# Fitting a helical minibinder to a phage connector protein

How do you cover a patch of greasy side chains while satisfying the charges and backbone groups beside it? That is the problem posed by this site on a phage gp6-like head-tail connector protein from Acinetobacter.

Target sequence: MSDYNITLEKLKQYLSVVHSRDDQFIESLIQVAIEDVQNCIDRRFDDPTTWGNIALVDPSNNIPAPLEAAVKMVVDDLYHNRSTQFDKSLFDNKTFTRLFSPYRKMGV

The starting minibinder, 82 residues long: SWSPMRRIILQFLVIYLAEVILKKIYEENKGKISDKELYKKFKKELKDLIKKEGIDKEFIKELSDEDYKELFEFAKEEVKKQ

This is the structural model for those sequences.
Amino acid sequence: MSDYNITLEKLKQYLSVVHSRDDQFIESLIQVAIEDVQNCIDRRFDDPTTWGNIALVDPSNNIPAPLEAAVKMVVDDLYHNRSTQFDKSLFDNKTFTRLFSPYRKMGV
Amino acid sequence: SWSPMRRIILQFLVIYLAEVILKKIYEENKGKISDKELYKKFKKELKDLIKKEGIDKEFIKELSDEDYKELFEFAKEEVKKQ
């Protein structure tokens, strides 16, 4: 179970998965995605000495919404085979899709 | 696919940094700052923070003036929600 406001239910809603057959698989992908995001930003959520001049976790042990969105995208990439399409409705935040238009790559 | 995903993750990080910087400037000025002065401080401080945190130099060079404006408008919307 994640400590960082990234729940199975949030991911199922983001992925549009209504059945429970993949629950444990999705939970494992959440953990992989958290590791991938941490490795990419070279910071550990569970080690504040790695945070530099930015806060990565709030007092309620939640990660910031933009980083949560990054985790969701990594999970979506791992779950849906990542090869086919970028669909703005799958990112759950239309404001973020506006910001990505110059940098979008389909299949990532 | 690793490289494109890394770039997307870094974009989300920069979005978060934009929110952090904007909140900081608002707190420092007690919300009494013109939009023009707010953008000038935001852009400078965000650029400085990105460099200081060691975020990819090539990614920083790719951020256009329009990218900073879009980040600014997004961060203002997020702060309004609070």

None of these binders has been made or tested, so all structures and outcomes are computed predictions. Each round mutates the working design, the best version so far.

## Round 1: I9L

The I9L variant's predicted grip is much looser than before. In the binder's first helix, I9 rests against target V37, C40 and V74. Leucine keeps those partners and adds A70, but the binder shifts, and its M5 and L10 lose contacts. Side-chain shape seems to matter here, beyond greasiness.

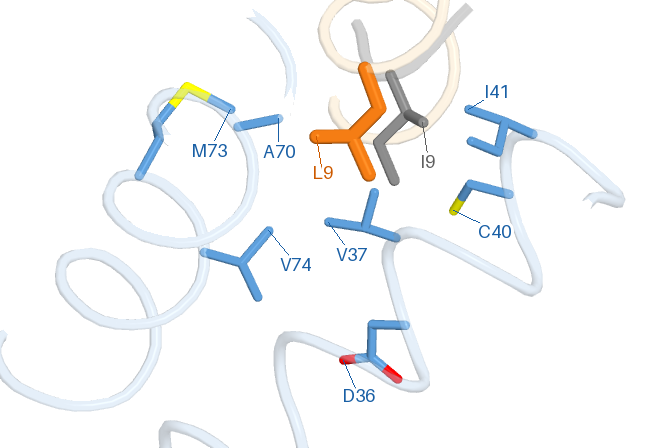
I9L near target V37, C40 and V74, with the old side chain gray, the new one orange and target residues blue. Dashes in these pictures mark polar contacts in a single prediction; the text counts only contacts that most of the models share.

## Round 2: Y16E + L49A + L63K + F74L

After these mutations, the binder is expected to lose much of its affinity. Its Y16 normally covers target A55, P64 and P66 and hydrogen-bonds to the A55 backbone, while its L49 touches target I54. The variant cannot be placed reliably. Lost nonpolar surface is one plausible cause.

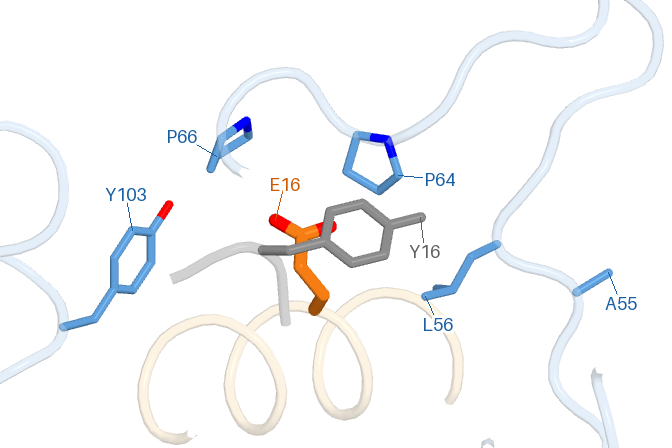
Y16E with target A55, P64 and P66.

## Round 3: I8L + I9L + I15P + L63I

Placed in the working design, this set shifts modelled binding sharply for the worse. No dependable pose emerges. Binder I15 ordinarily meets target P66, F96 and F100, and proline could disrupt its helix, though I9L is already damaging alone.

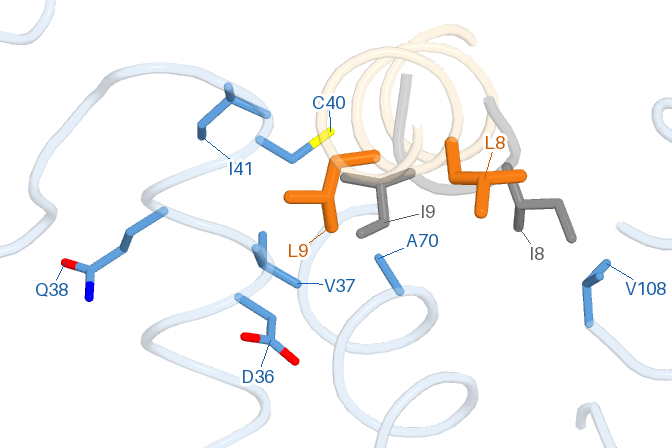
I9L and I8L laid onto the earlier pose, with target V37, C40 and I41.

## Round 4: F12E + Y16M + E53D + D67A

Judged against the working design, this combination confers greatly diminished predicted binding. It puts a charge where binder F12 meets nonpolar target residues, removes the Y16 ring, and shortens the acid that pairs with target R43. Any of these could hurt, and the new pose is too uncertain to interpret.

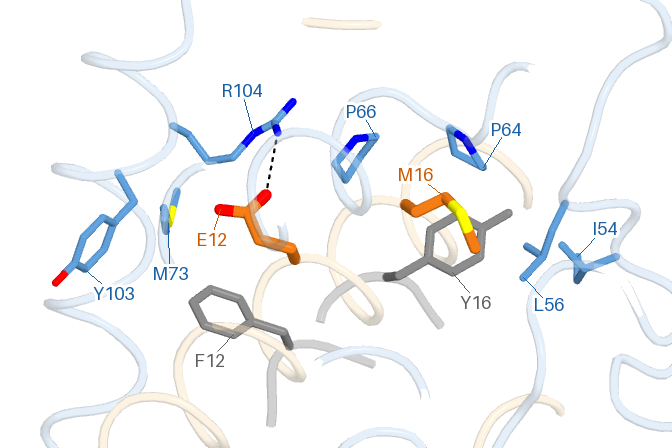
F12E and Y16M with target P64, P66 and M73.

## Round 5: I9Y

With I9Y, the modelled hold is far looser. The binder finds no convincing placement, which suggests that tyrosine is too bulky or polar for the space among target V37, C40 and V74.

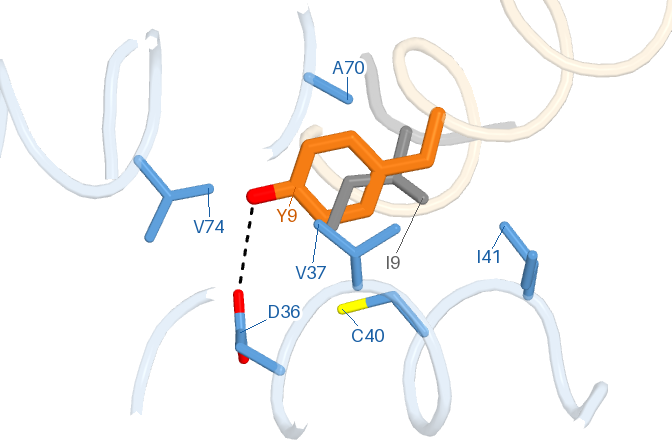
I9Y with target V37, C40 and V74.

## Round 6: R7V + L10M + F12W + F74Y

These mutations bring a large predicted loss in affinity. W12 keeps target P66 and F96 but leaves A69, A70 and M73, while M10 moves from target C40 to I41. In the shifted pose, binder E53 loses its salt bridge to target R43. The larger ring may be displacing the helix, but it is not tested alone.

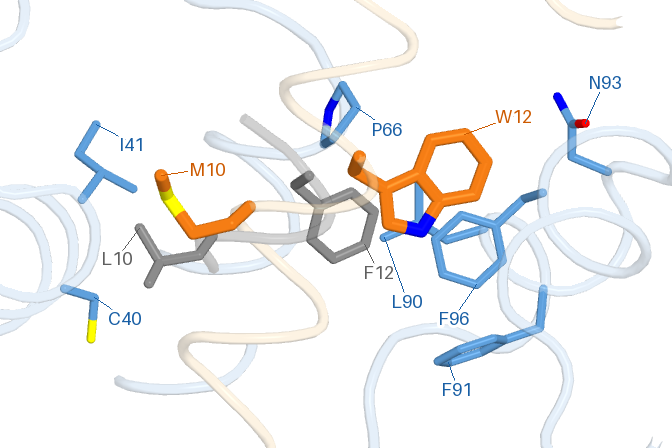
F12W and L10M with target C40, I41, P66 and F96.

## Round 7: R7Y

R7Y shifts computed binding favorably and joins the working design. Neither arginine nor tyrosine makes a steady target contact from this first-helix position, so the contacts do not explain the gain.

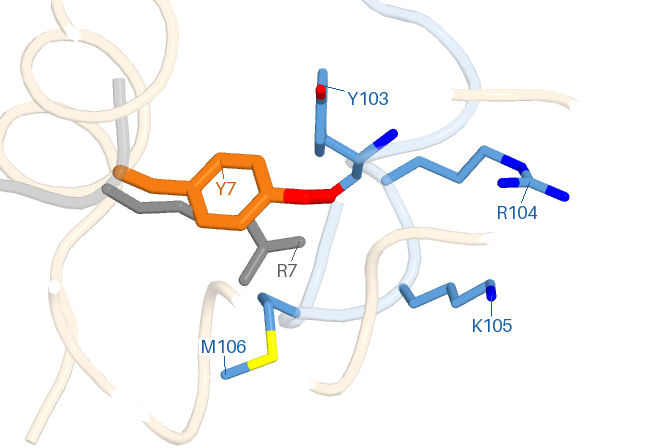
R7Y with target Y103, R104, K105 and M106.

## Round 8: F59Y

Compared with the new working design, F59Y confers diminished predicted binding. Neither ring, on the third helix, consistently touches the target. Binder D67 gains a contact with target N93, but why the added hydroxyl hurts is unclear.

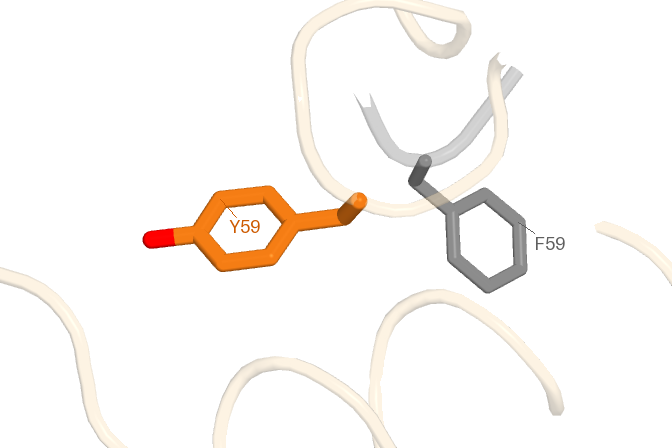
F59Y, with the old binder laid onto the new pose and no target residue close enough to draw.

## Round 9: F12V + I15R + L49A + E53L

This variant's expected grip is much weaker. It has no trustworthy pose. Leucine cannot reproduce the polar bonds from binder E53 to target R43 and N53, and arginine brings charge where I15 meets target P66 and F100. Both are plausible costs, as are the smaller side chains at 12 and 49.

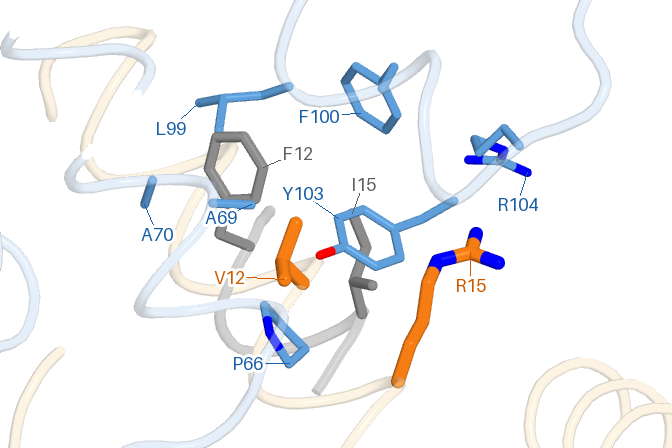
F12V and I15R with target P66, A70 and F100.

## Round 10: K51I

After K51I, predicted affinity stays about level, and the mutation is not kept. This second-helix position has no steady target contact with either side chain, which fits its indifference to losing a charge.

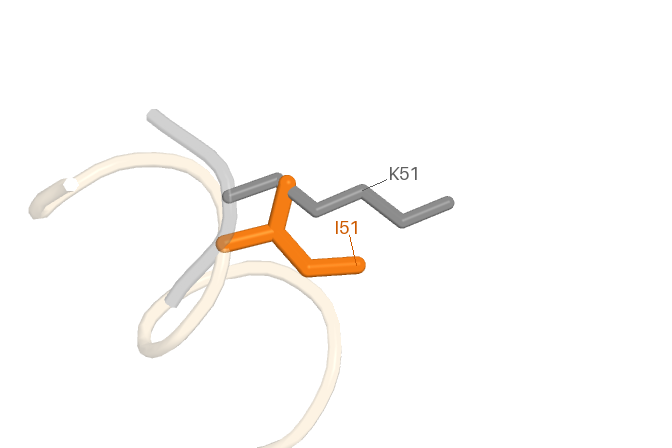
K51I, with no target residue close enough to draw.

## Round 11: Q11E + F12A + L63I + F74I

Together, these mutations shift predicted binding favorably, and all four are carried forward with R7Y. Going from F12 to alanine gives up target A69, A70 and M73, keeps P66, and adds L67 and F100. Binder Q11 touches only target F96, whereas E11 also lies against L99 and F100, presumably using its nonpolar stem.

From a binder loop, I63 now reaches target F96, and in the fourth helix I74 grazes target F96 and T97. A small residue at 12 may let its neighbors settle against the target's aromatic rings, but no single mutation can claim the gain.

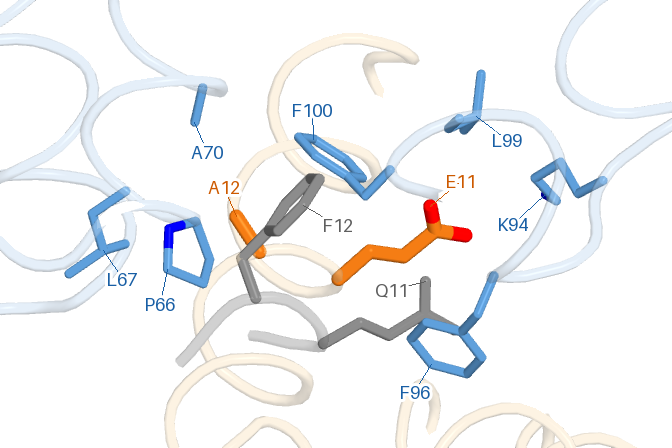
F12A and Q11E with target P66, L67, F96, L99 and F100.

## Round 12: M5R + Y7R + E11Q + Y16F

Against the updated working design, this set confers weaker modelled binding. R5 forms salt bridges with target D36 and D77. However, R7 drops the contacts that Y7 now makes with target F91 and K94, Q11 only brushes target F100, and F16 loses the hydrogen bond to target A55. The new charge pairs apparently cannot cover these losses.

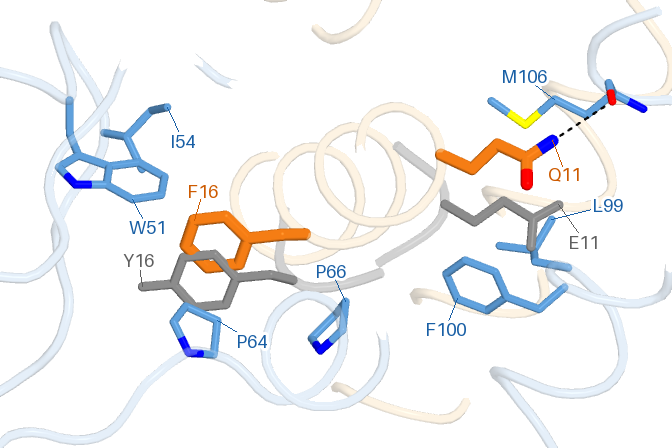
Y16F and E11Q with target I54, P64, P66 and F100.

## Round 13: M5I + L13I + E53R + D67L

The computed grip of this variant is far looser. Binder E53, on the second helix, bonds to target R43 and N53. Arginine instead leans on target W51 as the pose shifts. Repulsion from target R43 is a reasonable suspect, though three other mutations accompany it.

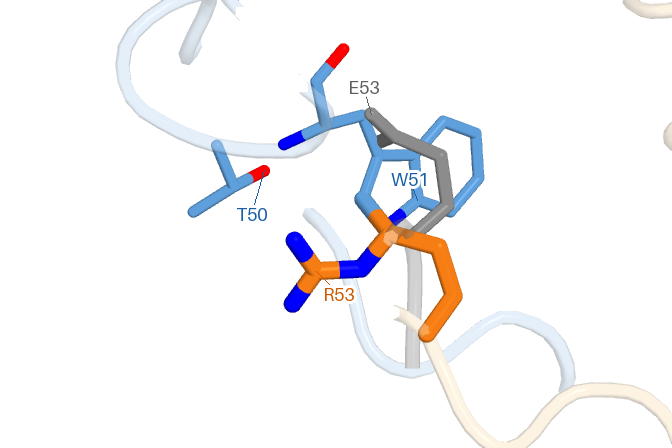
E53R with target T50 and W51, the old binder laid onto the new pose.

## Round 14: I8M

After I8M, expected affinity falls steeply. Binder I8 sits against target F100, while the longer methionine reaches M73 and L99 instead. The binder moves, separating its E11 from target F100 and breaking the backbone hydrogen bond between its E53 and target R43. A compact, branched side chain may help hold the helix in register.

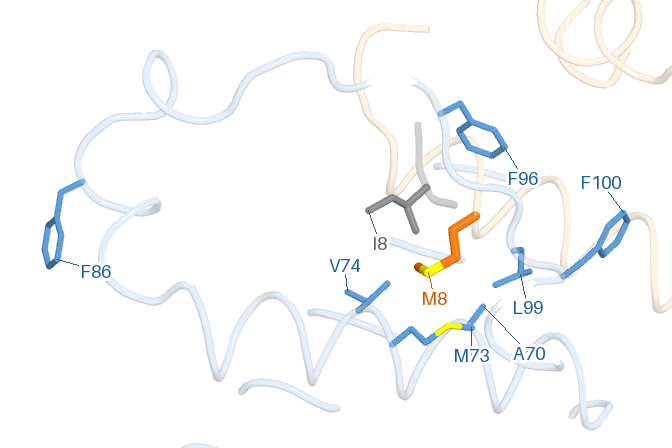
I8M with target M73, L99 and F100.

## Round 15: P4M + E53R + I63M + E77A

In the working design, these changes shift predicted binding strongly downward. M4 retains target F91, but M63 lets go of target F96. R53 finds target W51 and the D42 backbone while abandoning R43 and N53. The charge reversal again looks costly, without being isolated.

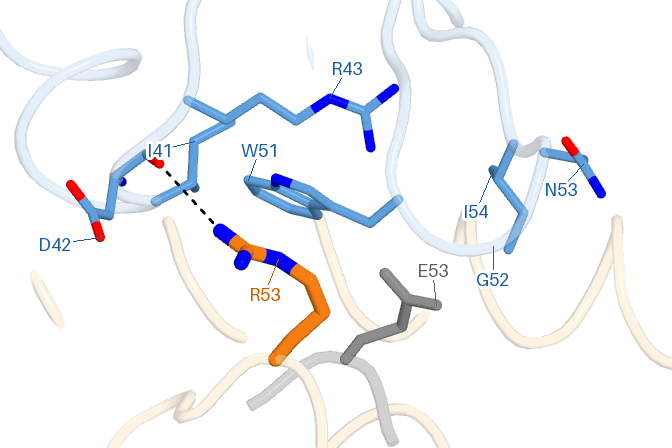
E53R with target D42, R43, W51 and N53.

## Round 16: M5E + Y7F + Y16L + E19I

Relative to the working design, this combination confers much poorer computed binding. E5 puts a negative charge beside target D77, F7 loses target F91 and K94, and L16 lacks the hydrogen bond to target A55. The shifted binder gains nonpolar contacts with target W51, which seem a poor substitute.

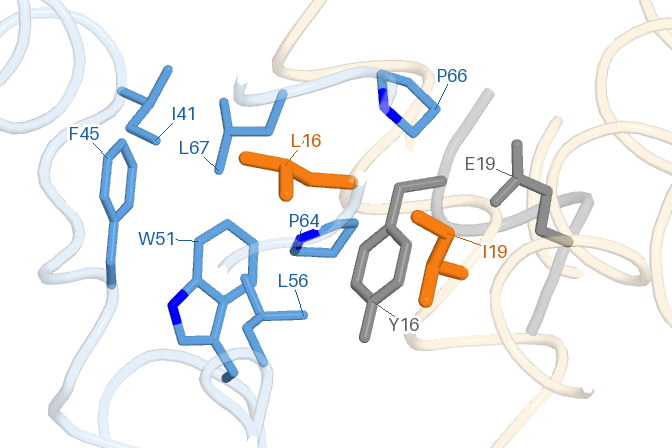
Y16L and E19I with target W51, L56, P64 and L67.

## Round 17: L71M

The L71M variant is predicted to hold on far more loosely. On the fourth helix, leucine touches target F96, whereas methionine meets F100. The pose changes and binder E53 loses its salt bridge to target R43, suggesting that a modest swap can unsettle another part of the interface.

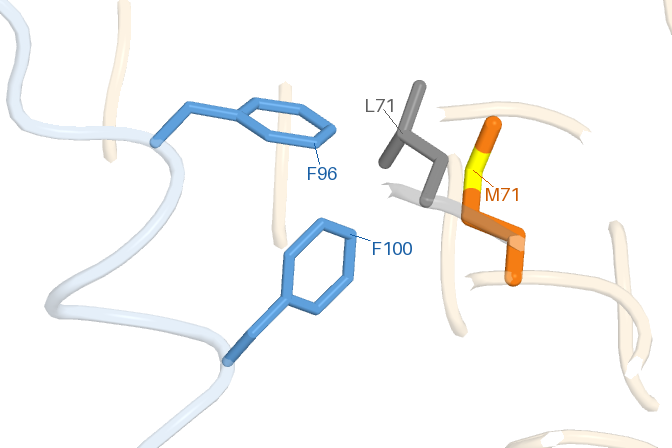
L71M with target F96 and F100.

## Round 18: I8M + I9F + I63S + I74L

These mutations produce a large loss in modelled affinity. M8 trades target F100 for F91, and S63 leaves target F96. F9 keeps isoleucine's partners and adds target A70, again in a shifted pose. Since I8M is harmful alone, the share of the others is uncertain.

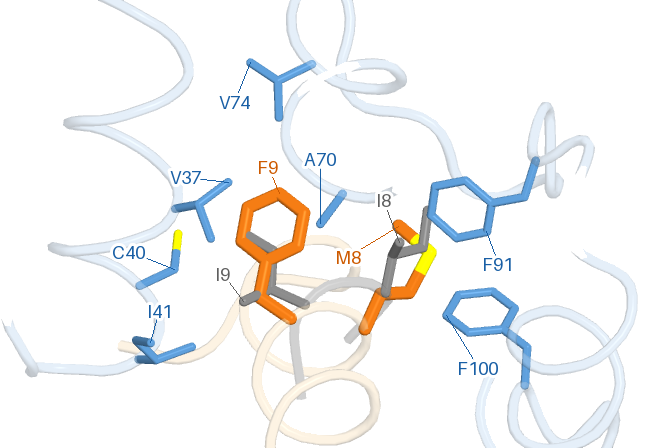
I9F and I8M with target V37, C40, V74 and F91.

## The resulting design: R7Y + Q11E + F12A + L63I + F74I

The design from round 11 is the best overall, with a confidently modelled interface and far better predicted binding than the start.

Final sequence: SWSPMRYIILEALVIYLAEVILKKIYEENKGKISDKELYKKFKKELKDLIKKEGIDKEFIKEISDEDYKELFEIAKEEVKKQ

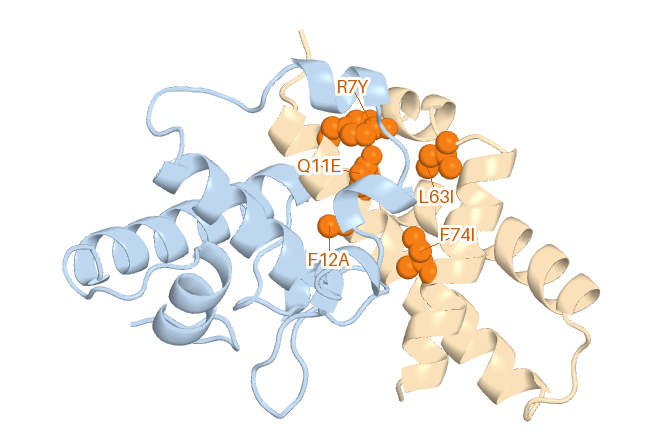
The final complex, with the target pale blue, the binder pale orange and side chains that differ from the start as orange spheres.

## What this target wants

The predictions favor a largely nonpolar first helix with closely fitted side chains. Single mutations support isoleucine at binder position 8, against target F100, and at 9, against target V37, C40 and V74. They also support tyrosine at 7 and, further along the chain, F59 and L71, both of which finish against target F96. The small A12, along with E11, I63 and I74, is supported only as a group.

At the target's loops, the favored designs keep two polar anchors: binder Y16, whose ring covers target P64 and P66 while it hydrogen-bonds to the A55 backbone, and the acidic binder E53, which engages target R43 and N53. Evidence for both comes from combined mutations.

The models argue against assuming that similar hydrophobic residues are interchangeable. More tentatively, they discourage an acid beside target D77, a positive charge facing target R43, and proline in the middle of the binding helix. New contacts that come with a shifted pose, often at target W51, repeatedly accompany weaker predicted binding.